# Substitutions in a minibinder against a protein tyrosine phosphatase

The binder covers a surface of a protein tyrosine phosphatase where loops meet helices, presenting aromatic rings, prolines, acidic side chains and exposed backbone. The binder itself is a helical protein of 78 residues.

Target sequence: MTRILFVCLGNICRSPMAESIMKDLVSKAGLSEQFEIASAATSAWEIGNPVYPPARQKLAEHGIDCNGKTARQMTRLDYARCDHLIGMDESNLCDILRLVGGDPQHKVSLLMAHTDHPREVADPWFTGDFEATWQDVLEGCTALLEELRS

Starting binder: MLEQLKQNVSDLYELLKKLNLSPAQMEMATWFVDNFRRKVERLEREAAEGMDEDEFVRTATEFFRKAKKMRESLIARQ

Predicted structure:
Amino acid sequence: MTRILFVCLGNICRSPMAESIMKDLVSKAGLSEQFEIASAATSAWEIGNPVYPPARQKLAEHGIDCNGKTARQMTRLDYARCDHLIGMDESNLCDILRLVGGDPQHKVSLLMAHTDHPREVADPWFTGDFEATWQDVLEGCTALLEELRS
Amino acid sequence: MLEQLKQNVSDLYELLKKLNLSPAQMEMATWFVDNFRRKVERLEREAAEGMDEDEFVRTATEFFRKAKKMRESLIARQ
């Protein structure tokens, strides 16, 4: 069982998209029993709130359901339980390390660092572009799954 | 504490009017503040229904911290 936690600031846009996309990818590969996939926020701002409607709509355009996902904040227990904690940008990585007190087991990484073109997944707050977010997260999740199944 | 939280909600809406946000940012920021307002309204109902005093104080204190962080985040992400 491989346990993956996707993390962003609020857990309403980037990380729930990553969670939903990764679940879809593992399901289509016949690997659902080998992966436990979740997402959380570094902040408490959105706890209990649904996925932001434009992000949910973008997933729905590709036949992907968020399954009633609501935002939660990550804790130190997530570090102990999960095999991988995947941030969307450098700010997420800094916040993860601050929340959990370090990364001695080398579980924390940037989503797009798993691709051939390491970069950040830009915050839709600044871009307003959920199609770009979709494309980046799909690329990152595809690369991550290929890495982990091999 | 409730009246102060309600004032914090009002202050957040007033802040949105003062910030130079793009249309997309305004929509998302309003969604954030709407969600926080709903949490404050729920806390008000729970208090009226006899919520445990210690839990109320703890929750309200958390909401004051959240309101401060939301304001700081909105200003910083300008």
């Amino acid at each position: 069982m491989t346990r993956i936690l996707f993390v962003c600031l609020g857990n309403i846009c980037r990380s729930p998209m990553a969670e939903s996309i990764m679940k879809d990818l593992v399901s289509k590969a016949g690997l659902s029993e080998q992966f436990e996939i979740a997402s959380a926020a570094t902040s408490a701002w959105e706890i209990g709130n649904p996925v932001y409607p434009p992000a949910r709509q973008k997933l729905a355009e590709h036949g992907i359901d968020c399954n009633g996902k609501t935002a939660r904040q990550m804790t130190r227990l997530d570090y102990a339980r999960c095999d991988h904690l995947i941030g969307m940008d450098e700010s997420n990585l800094c916040d993860i390390l601050r929340l959990v007190g370090g990364d001695p087991q080398h579980k924390v990484s940037l989503l797009m660092a798993h691709t051939d073109h390491p970069r950040e997944v830009a915050d839709p707050w600044f871009t307003g572009d959920f199609e770009a977010t979709w494309q980046d997260v799909l690329e990152g999740c595809t690369a991550l799954l290929e890495e982990l199944r091999s | 504490m409730l009246e102060q939280l309600k004032q914090n909600v009002s202050d957040l809406y007033e802040l949105l009017k003062k910030l130079n946000l793009s249309p997309a940012q305004m929509e998302m920021a309003t969604w954030f503040v709407d969600n926080f307002r709903r949490k404050v309204e729920r806390l008000e109902r729970e208090a009226a229904e006899g919520m445990d005093e210690d839990e109320f104080v703890r929750t309200a204190t958390e909401f004051f911290r959240k309101a401060k962080k939301m304001r700081e985040s909105l200003i910083a992400r300008q």

At the start, binder residues L21, Q25, M28, A29, F32 and R77 gather around target W125. The binder's second helix also lies against target I12, Y52 and their neighbors, while its third helix covers target W45.

Each mutant is compared with the parent sequence, meaning the best design so far. All structures and binding effects here are computed rather than measured, so they may be mistaken.

## M28V

Q: What does M28V do to binding?

A: It is predicted to weaken binding greatly. M28, on the binder's second helix, rests against target Y52, P124 and W125, and with valine there is no reliable model of the complex. A short, branched side chain probably cannot reach among those rings as flexible methionine does.

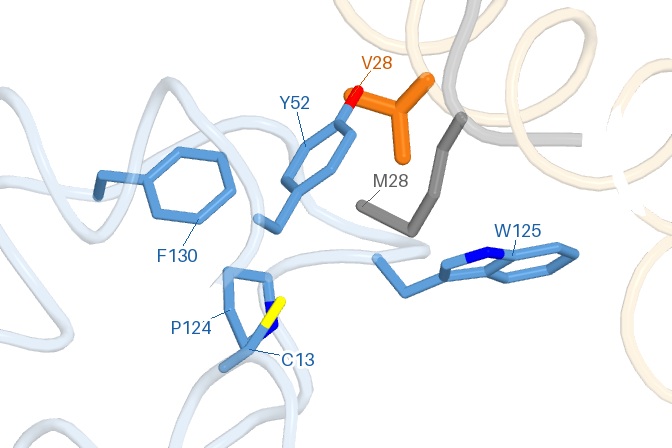
M28V beside target Y52, P124 and W125, with the old side chain gray, the new one orange and target residues blue. Each close-up shows one of several predicted models, with close polar atoms joined by dashes; the discussion ignores those that don't recur across predictions.

## Q25Y

Q: Is the Q25Y mutant expected to keep, gain or lose binding?

A: It is likely to lose a great deal. Q25, also on the second helix, lies against target W125 and hydrogen-bonds to its backbone. The mutant cannot be placed with confidence. Tyrosine may be too bulky and rigid to reproduce the amide's bond.

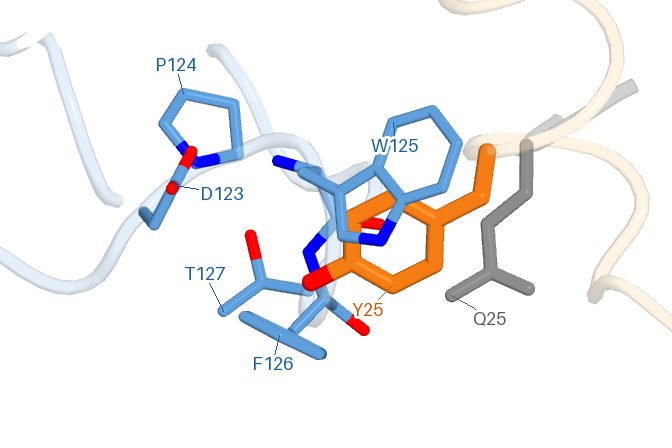
Q25Y laid onto the parent's pose, near target P124, W125 and F126.

## M28Q+K69F

Q: How does M28Q+K69F rate as a modification to binding?

A: Harmful, most likely. Glutamine brings a polar group to methionine's place by target Y52, P124 and W125, while phenylalanine replaces a third-helix lysine that leans on target W45. The mutant's position is uncertain, and this pair alone cannot show which substitution is responsible.

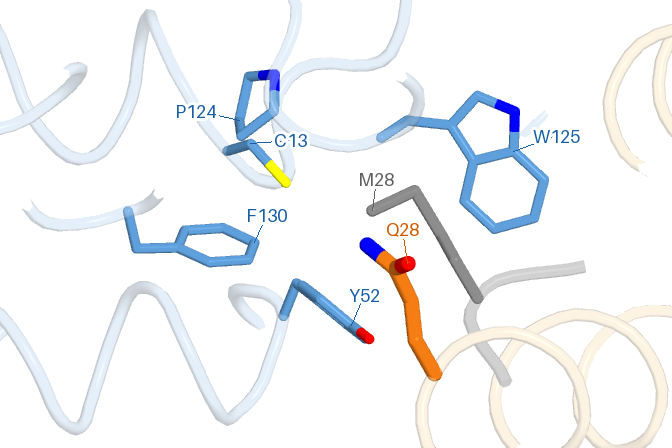
The M28Q substitution of this pair, near target Y52, P124 and W125.

## M28G

Q: Is M28G a neutral change as far as binding goes?

A: No, it is predicted to be very detrimental, and no dependable complex emerges. Glycine has no side chain to offer target Y52, P124 and W125, and it may also loosen the binder's second helix.

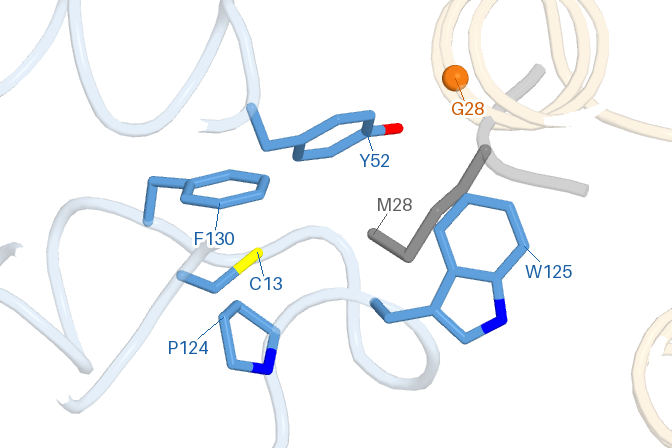
M28G with target Y52, P124, W125 and F130.

## M28K

Q: Does M28K make this a weaker binder of the target?

A: Yes, far weaker in the prediction, with no settled placement. Lysine is long and flexible like methionine, but putting its charge among target Y52, P124 and W125 is probably costly. Reach alone seems insufficient.

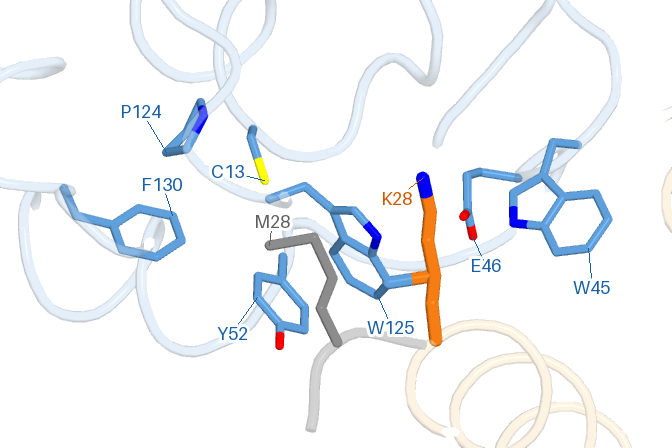
M28K with target residues including E46, Y52, P124 and W125.

## W31H

Q: What does W31H do to binding?

A: It sharply weakens predicted binding. On the second helix, W31 spreads its double ring across target I12, P50, Y52 and P53. The mutant has no trustworthy pose, plausibly because the smaller, more polar histidine covers too little of this largely nonpolar patch.

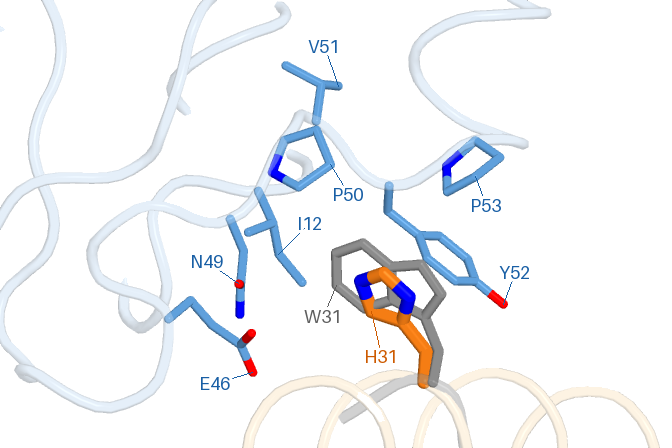
W31H laid onto the parent's pose, beside target I12, P50, Y52 and P53.

## M28Q

Q: Should M28Q alone be expected to keep, gain or lose binding?

A: It is likely to lose heavily, and its placement is unresolved. An amide is presumably a poor replacement for methionine against target Y52, P124 and W125. Since M28Q+K69F fares less badly, K69F may offset some of the damage, though no contacts show how.

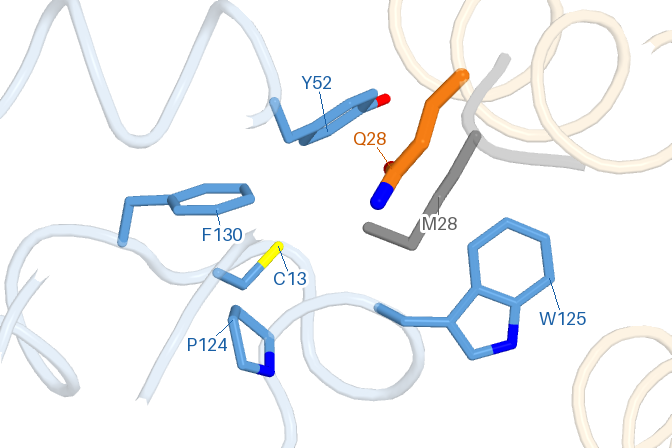
M28Q near target C13, Y52, P124 and W125.

## K69R

Q: How does K69R rate as a change to binding?

A: Neutral, most likely. Lysine lies against target W45, whereas arginine meets the adjacent A44. Elsewhere, binder W31, F32 and N35 lose their packing against target I12, W125 and N49, respectively. Keeping a long, positive side chain fits the similar result, although it is unclear why those losses cost so little. The parent sequence stays unchanged.

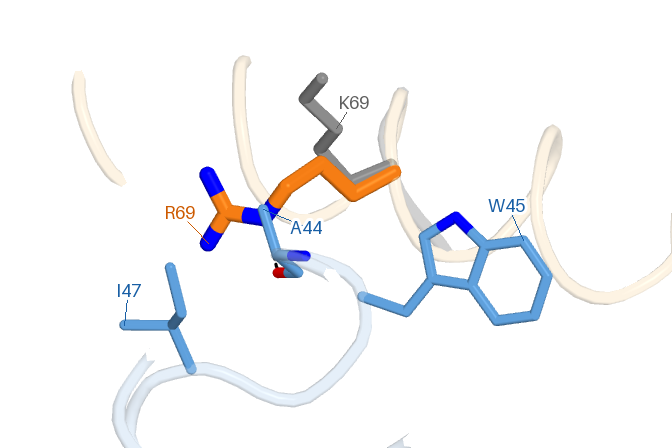
K69R near target A44, W45 and I47, with the old binder laid onto the new pose.

## L21V+M28F

Q: Is L21V+M28F neutral for binding?

A: No, it is computed to be highly detrimental, leaving no convincing pose. Valine shortens a binder loop residue that touches target W125, and phenylalanine puts a rigid ring where methionine fits against target Y52, P124 and W125. Either or both could be responsible.

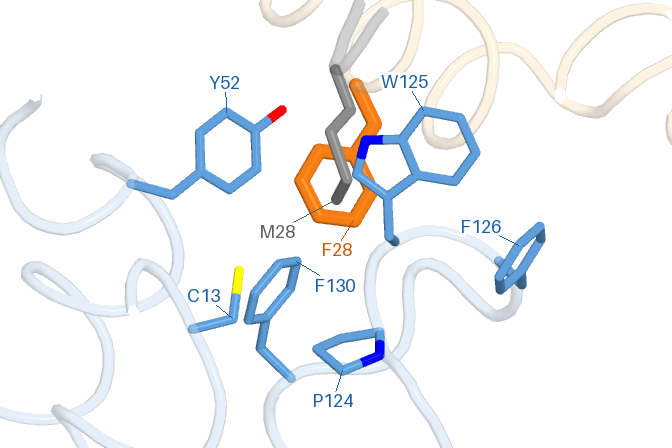
The M28F substitution of this pair, near target Y52, P124, W125 and F126.

## S73A+L74A

Q: Does S73A+L74A make the binder weaker?

A: Yes, it is expected to be much weaker. On the third helix, S73 sits against target W45 and L74 only grazes target W125. The double mutant cannot be positioned reliably. Trimming these side chains may remove support at the interface or within the binder, but their effects cannot be separated.

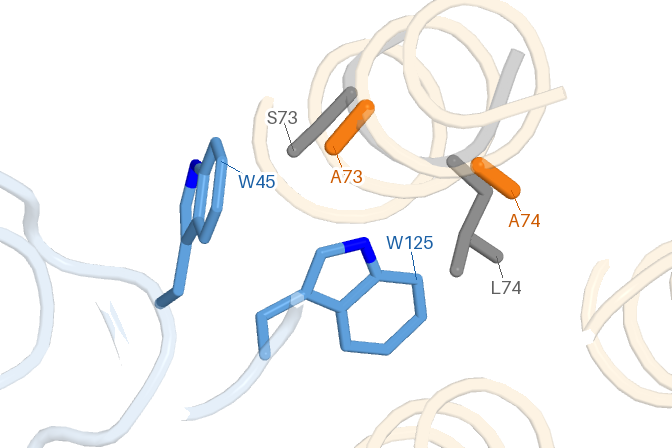
S73A+L74A laid onto the parent's pose, with target W45 and W125.

## L74Y

Q: What does L74Y do to binding?

A: It weakens modelled binding and leaves the pose in doubt. Leucine's faint contact with target W125 does little to explain this. Perhaps the larger tyrosine crowds that tryptophan or the binder's own helices.

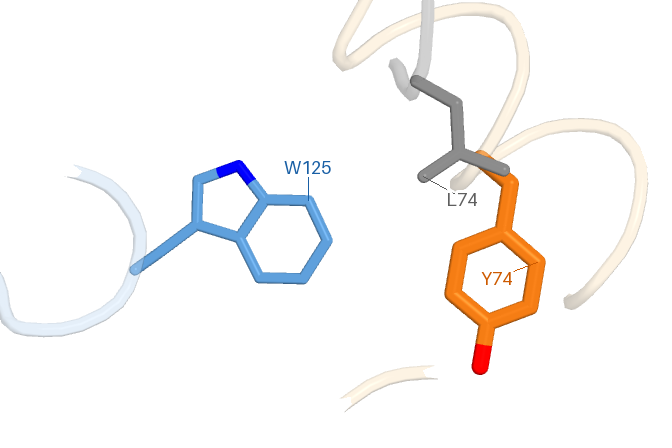
L74Y beside target W125.

## K66Q+M70L

Q: Is K66Q+M70L expected to keep, gain or lose binding?

A: It is likely to gain binding. Both positions lie on the third helix. K66 hydrogen-bonds to the backbone of target W45, while Q66 makes no consistent target contact, and neither does methionine or leucine at position 70.

Binder R77 gains packing against target W45, but binder W31 and F32 lose theirs against target I12 and W125, and binder K39 loses its bond to the backbone of target I47. These shifts do not readily explain the gain, and neither substitution can be credited alone. Both enter the parent sequence.

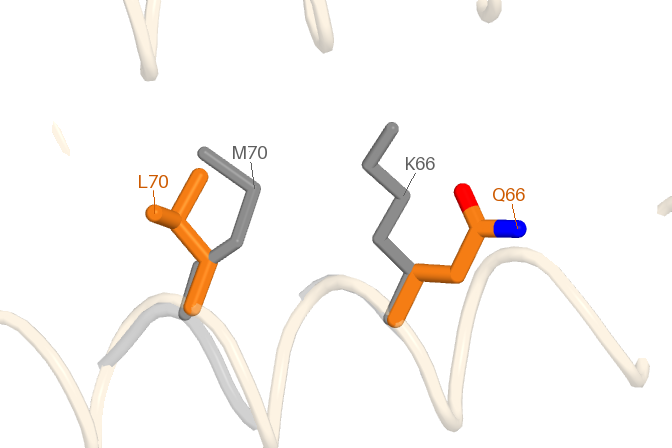
K66Q+M70L with the old binder laid onto the new pose and no target residue near enough to draw.

## A76P

Q: How does A76P rate as a modification to binding?

A: Very harmful, most likely. A76 only brushes target W45, yet the mutant has no credible placement. Proline lacks the backbone hydrogen that helical bonding needs, so it probably distorts the third helix near binder S73 and R77.

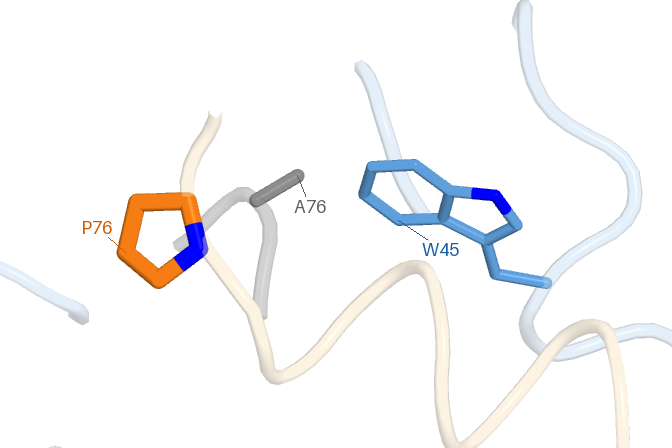
A76P laid onto the parent's pose, near target W45.

## M28R

Q: Is M28R a neutral change for binding?

A: No, the predicted loss is large. In the current parent sequence, M28 nestles against target Y52 and W125, and its backbone hydrogen-bonds to that tyrosine. Arginine yields no reliable complex. As with lysine, a charged tip seems ill suited to this site.

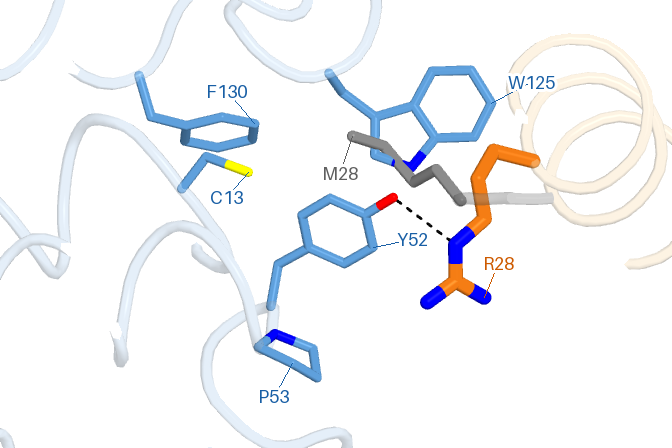
M28R among target Y52, P53, W125 and F130.

## M28F

Q: Does M28F on its own make a weaker binder?

A: Yes, far weaker by prediction, with an uncertain pose. Phenylalanine is hydrophobic, so the result suggests that methionine's slim, flexible shape also matters between target Y52 and W125. In this parent sequence, the loss occurs without L21V.

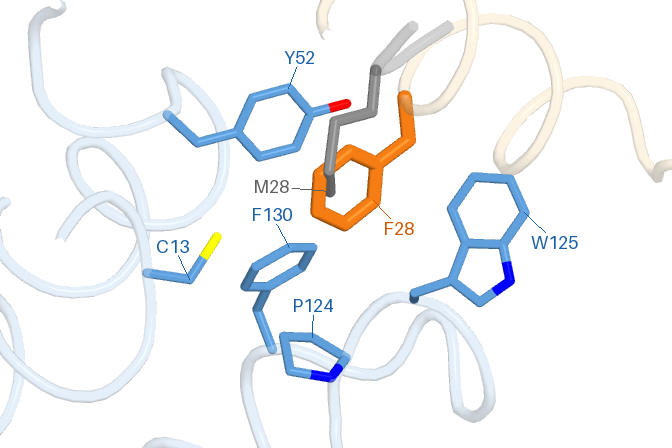
M28F beside target Y52, P124 and W125.

## Q25Y in the K66Q+M70L background

Q: What does Q25Y do to binding in this parent sequence?

A: It again weakens predicted binding severely. Q25 still touches target W125 and bonds to its backbone, and tyrosine again leaves the placement unresolved. The same outcome in both backgrounds supports a local need for glutamine's size and hydrogen bonding.

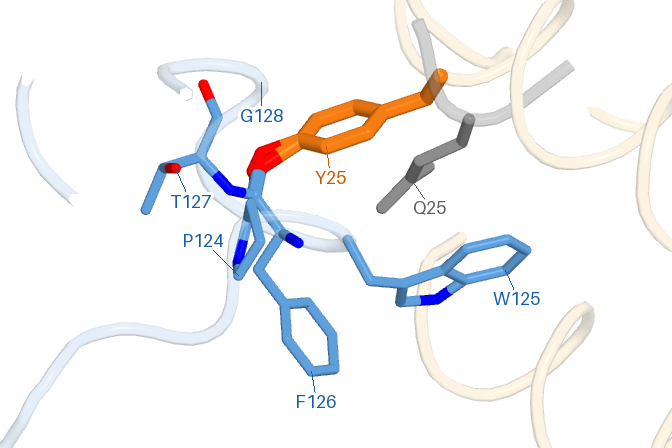
Q25Y near target W125, F126 and T127.

## K69E

Q: Should K69E be expected to keep, gain or lose binding?

A: It is likely to gain binding. K69 now only skims target A44 and W45, whereas glutamate hydrogen-bonds to the backbone of target A44. A carboxylate can accept a bond from a backbone NH, which lysine and arginine side chains cannot, and this may anchor the third helix.

Binder W31 and F32 regain their packing against target I12 and W125. Binder K39 bonds to the backbone of target W45, while binder R77 loses its packing on that residue. K69E is carried forward.

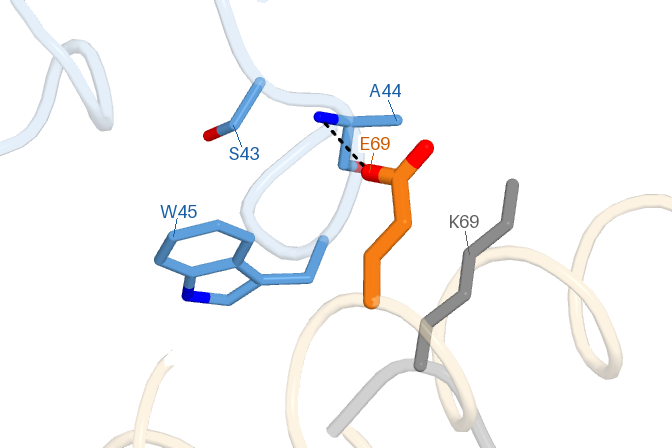
K69E beside target S43, A44 and W45.

## E27L

Q: How does E27L rate as a change to binding?

A: Neutral, most likely. Glutamate and leucine at this second-helix position both make only glancing contact with target Y52, which probably explains why removing the charge matters little. The parent sequence keeps E27.

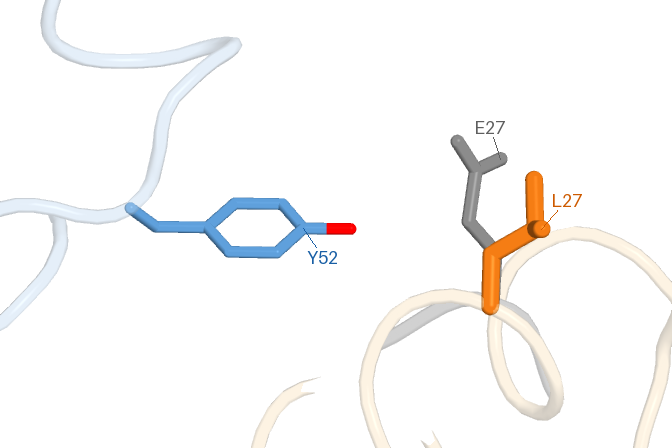
E27L near target Y52.

## F32S

Q: Is F32S a neutral change as far as binding goes?

A: No, it is predicted to be beneficial. On the second helix, F32 presses against target I12, E46 and W125, while serine instead hydrogen-bonds to target E46. A small hydroxyl plausibly suits that carboxylate better than a nonpolar ring does.

Binder W31 also gains contact with target N49. The improvement comes despite the loss of binder K39's bond to the backbone of target W45 and binder R77's salt bridge with target D123. F32S is kept.

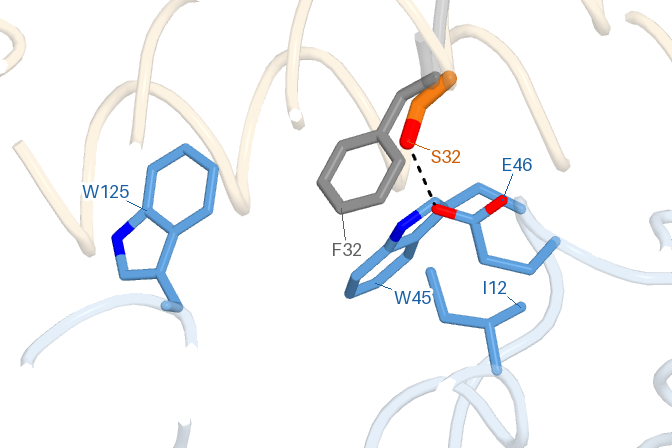
F32S with target I12, W45, E46 and W125.

## F32S+K66Q+M70L+K69E

The best design overall combines these four substitutions and is predicted to bind far better than the start.

Final binder: MLEQLKQNVSDLYELLKKLNLSPAQMEMATWSVDNFRRKVERLEREAAEGMDEDEFVRTATEFFRQAKELRESLIARQ

Its interface is modelled with confidence and includes some contacts not seen in the individual comparisons. Binder Q66, E69 and L70 join S73 against target W45, binder R65 hydrogen-bonds to target Q73, and binder K39 again bonds to the backbone of target I47.

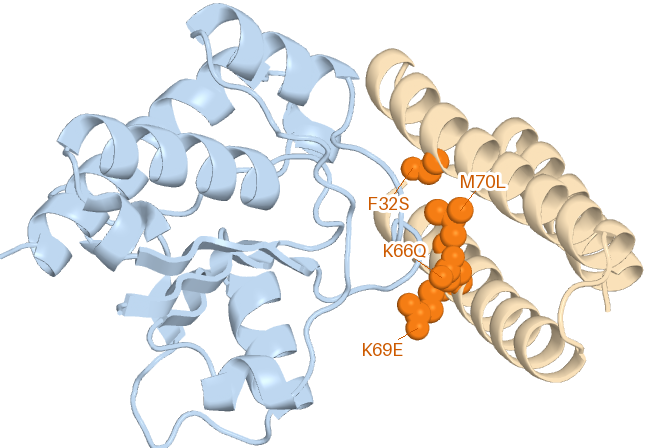
The whole final complex, with the target pale blue, the binder pale orange and side chains that differ from the start as orange spheres.

## What this target wants from a binder

The predictions favor a binder that surrounds target W125, here with L21, Q25, M28, A29, L74 and R77, while its third helix covers target W45. At binder position 28, they favor slender, nonpolar methionine over every smaller, polar, charged or aromatic replacement tried. Position 31 appears to need a broad ring such as tryptophan across target I12 and N49 through P53, and position 25 suits a glutamine that bonds to the backbone of target W125.

Beside this core, the predictions favor matched polar groups: serine at binder position 32 for target E46, and glutamate at position 69 for the backbone of target A44. Binder Q66 and L70 are supported only as a pair, and position 27 tolerates either glutamate or leucine.

The binder changes that the predictions advise against are replacing M28, shrinking W31 to histidine, placing tyrosine at 25 or 74, trimming 73 and 74 together to alanine, and putting proline into the third helix at 76.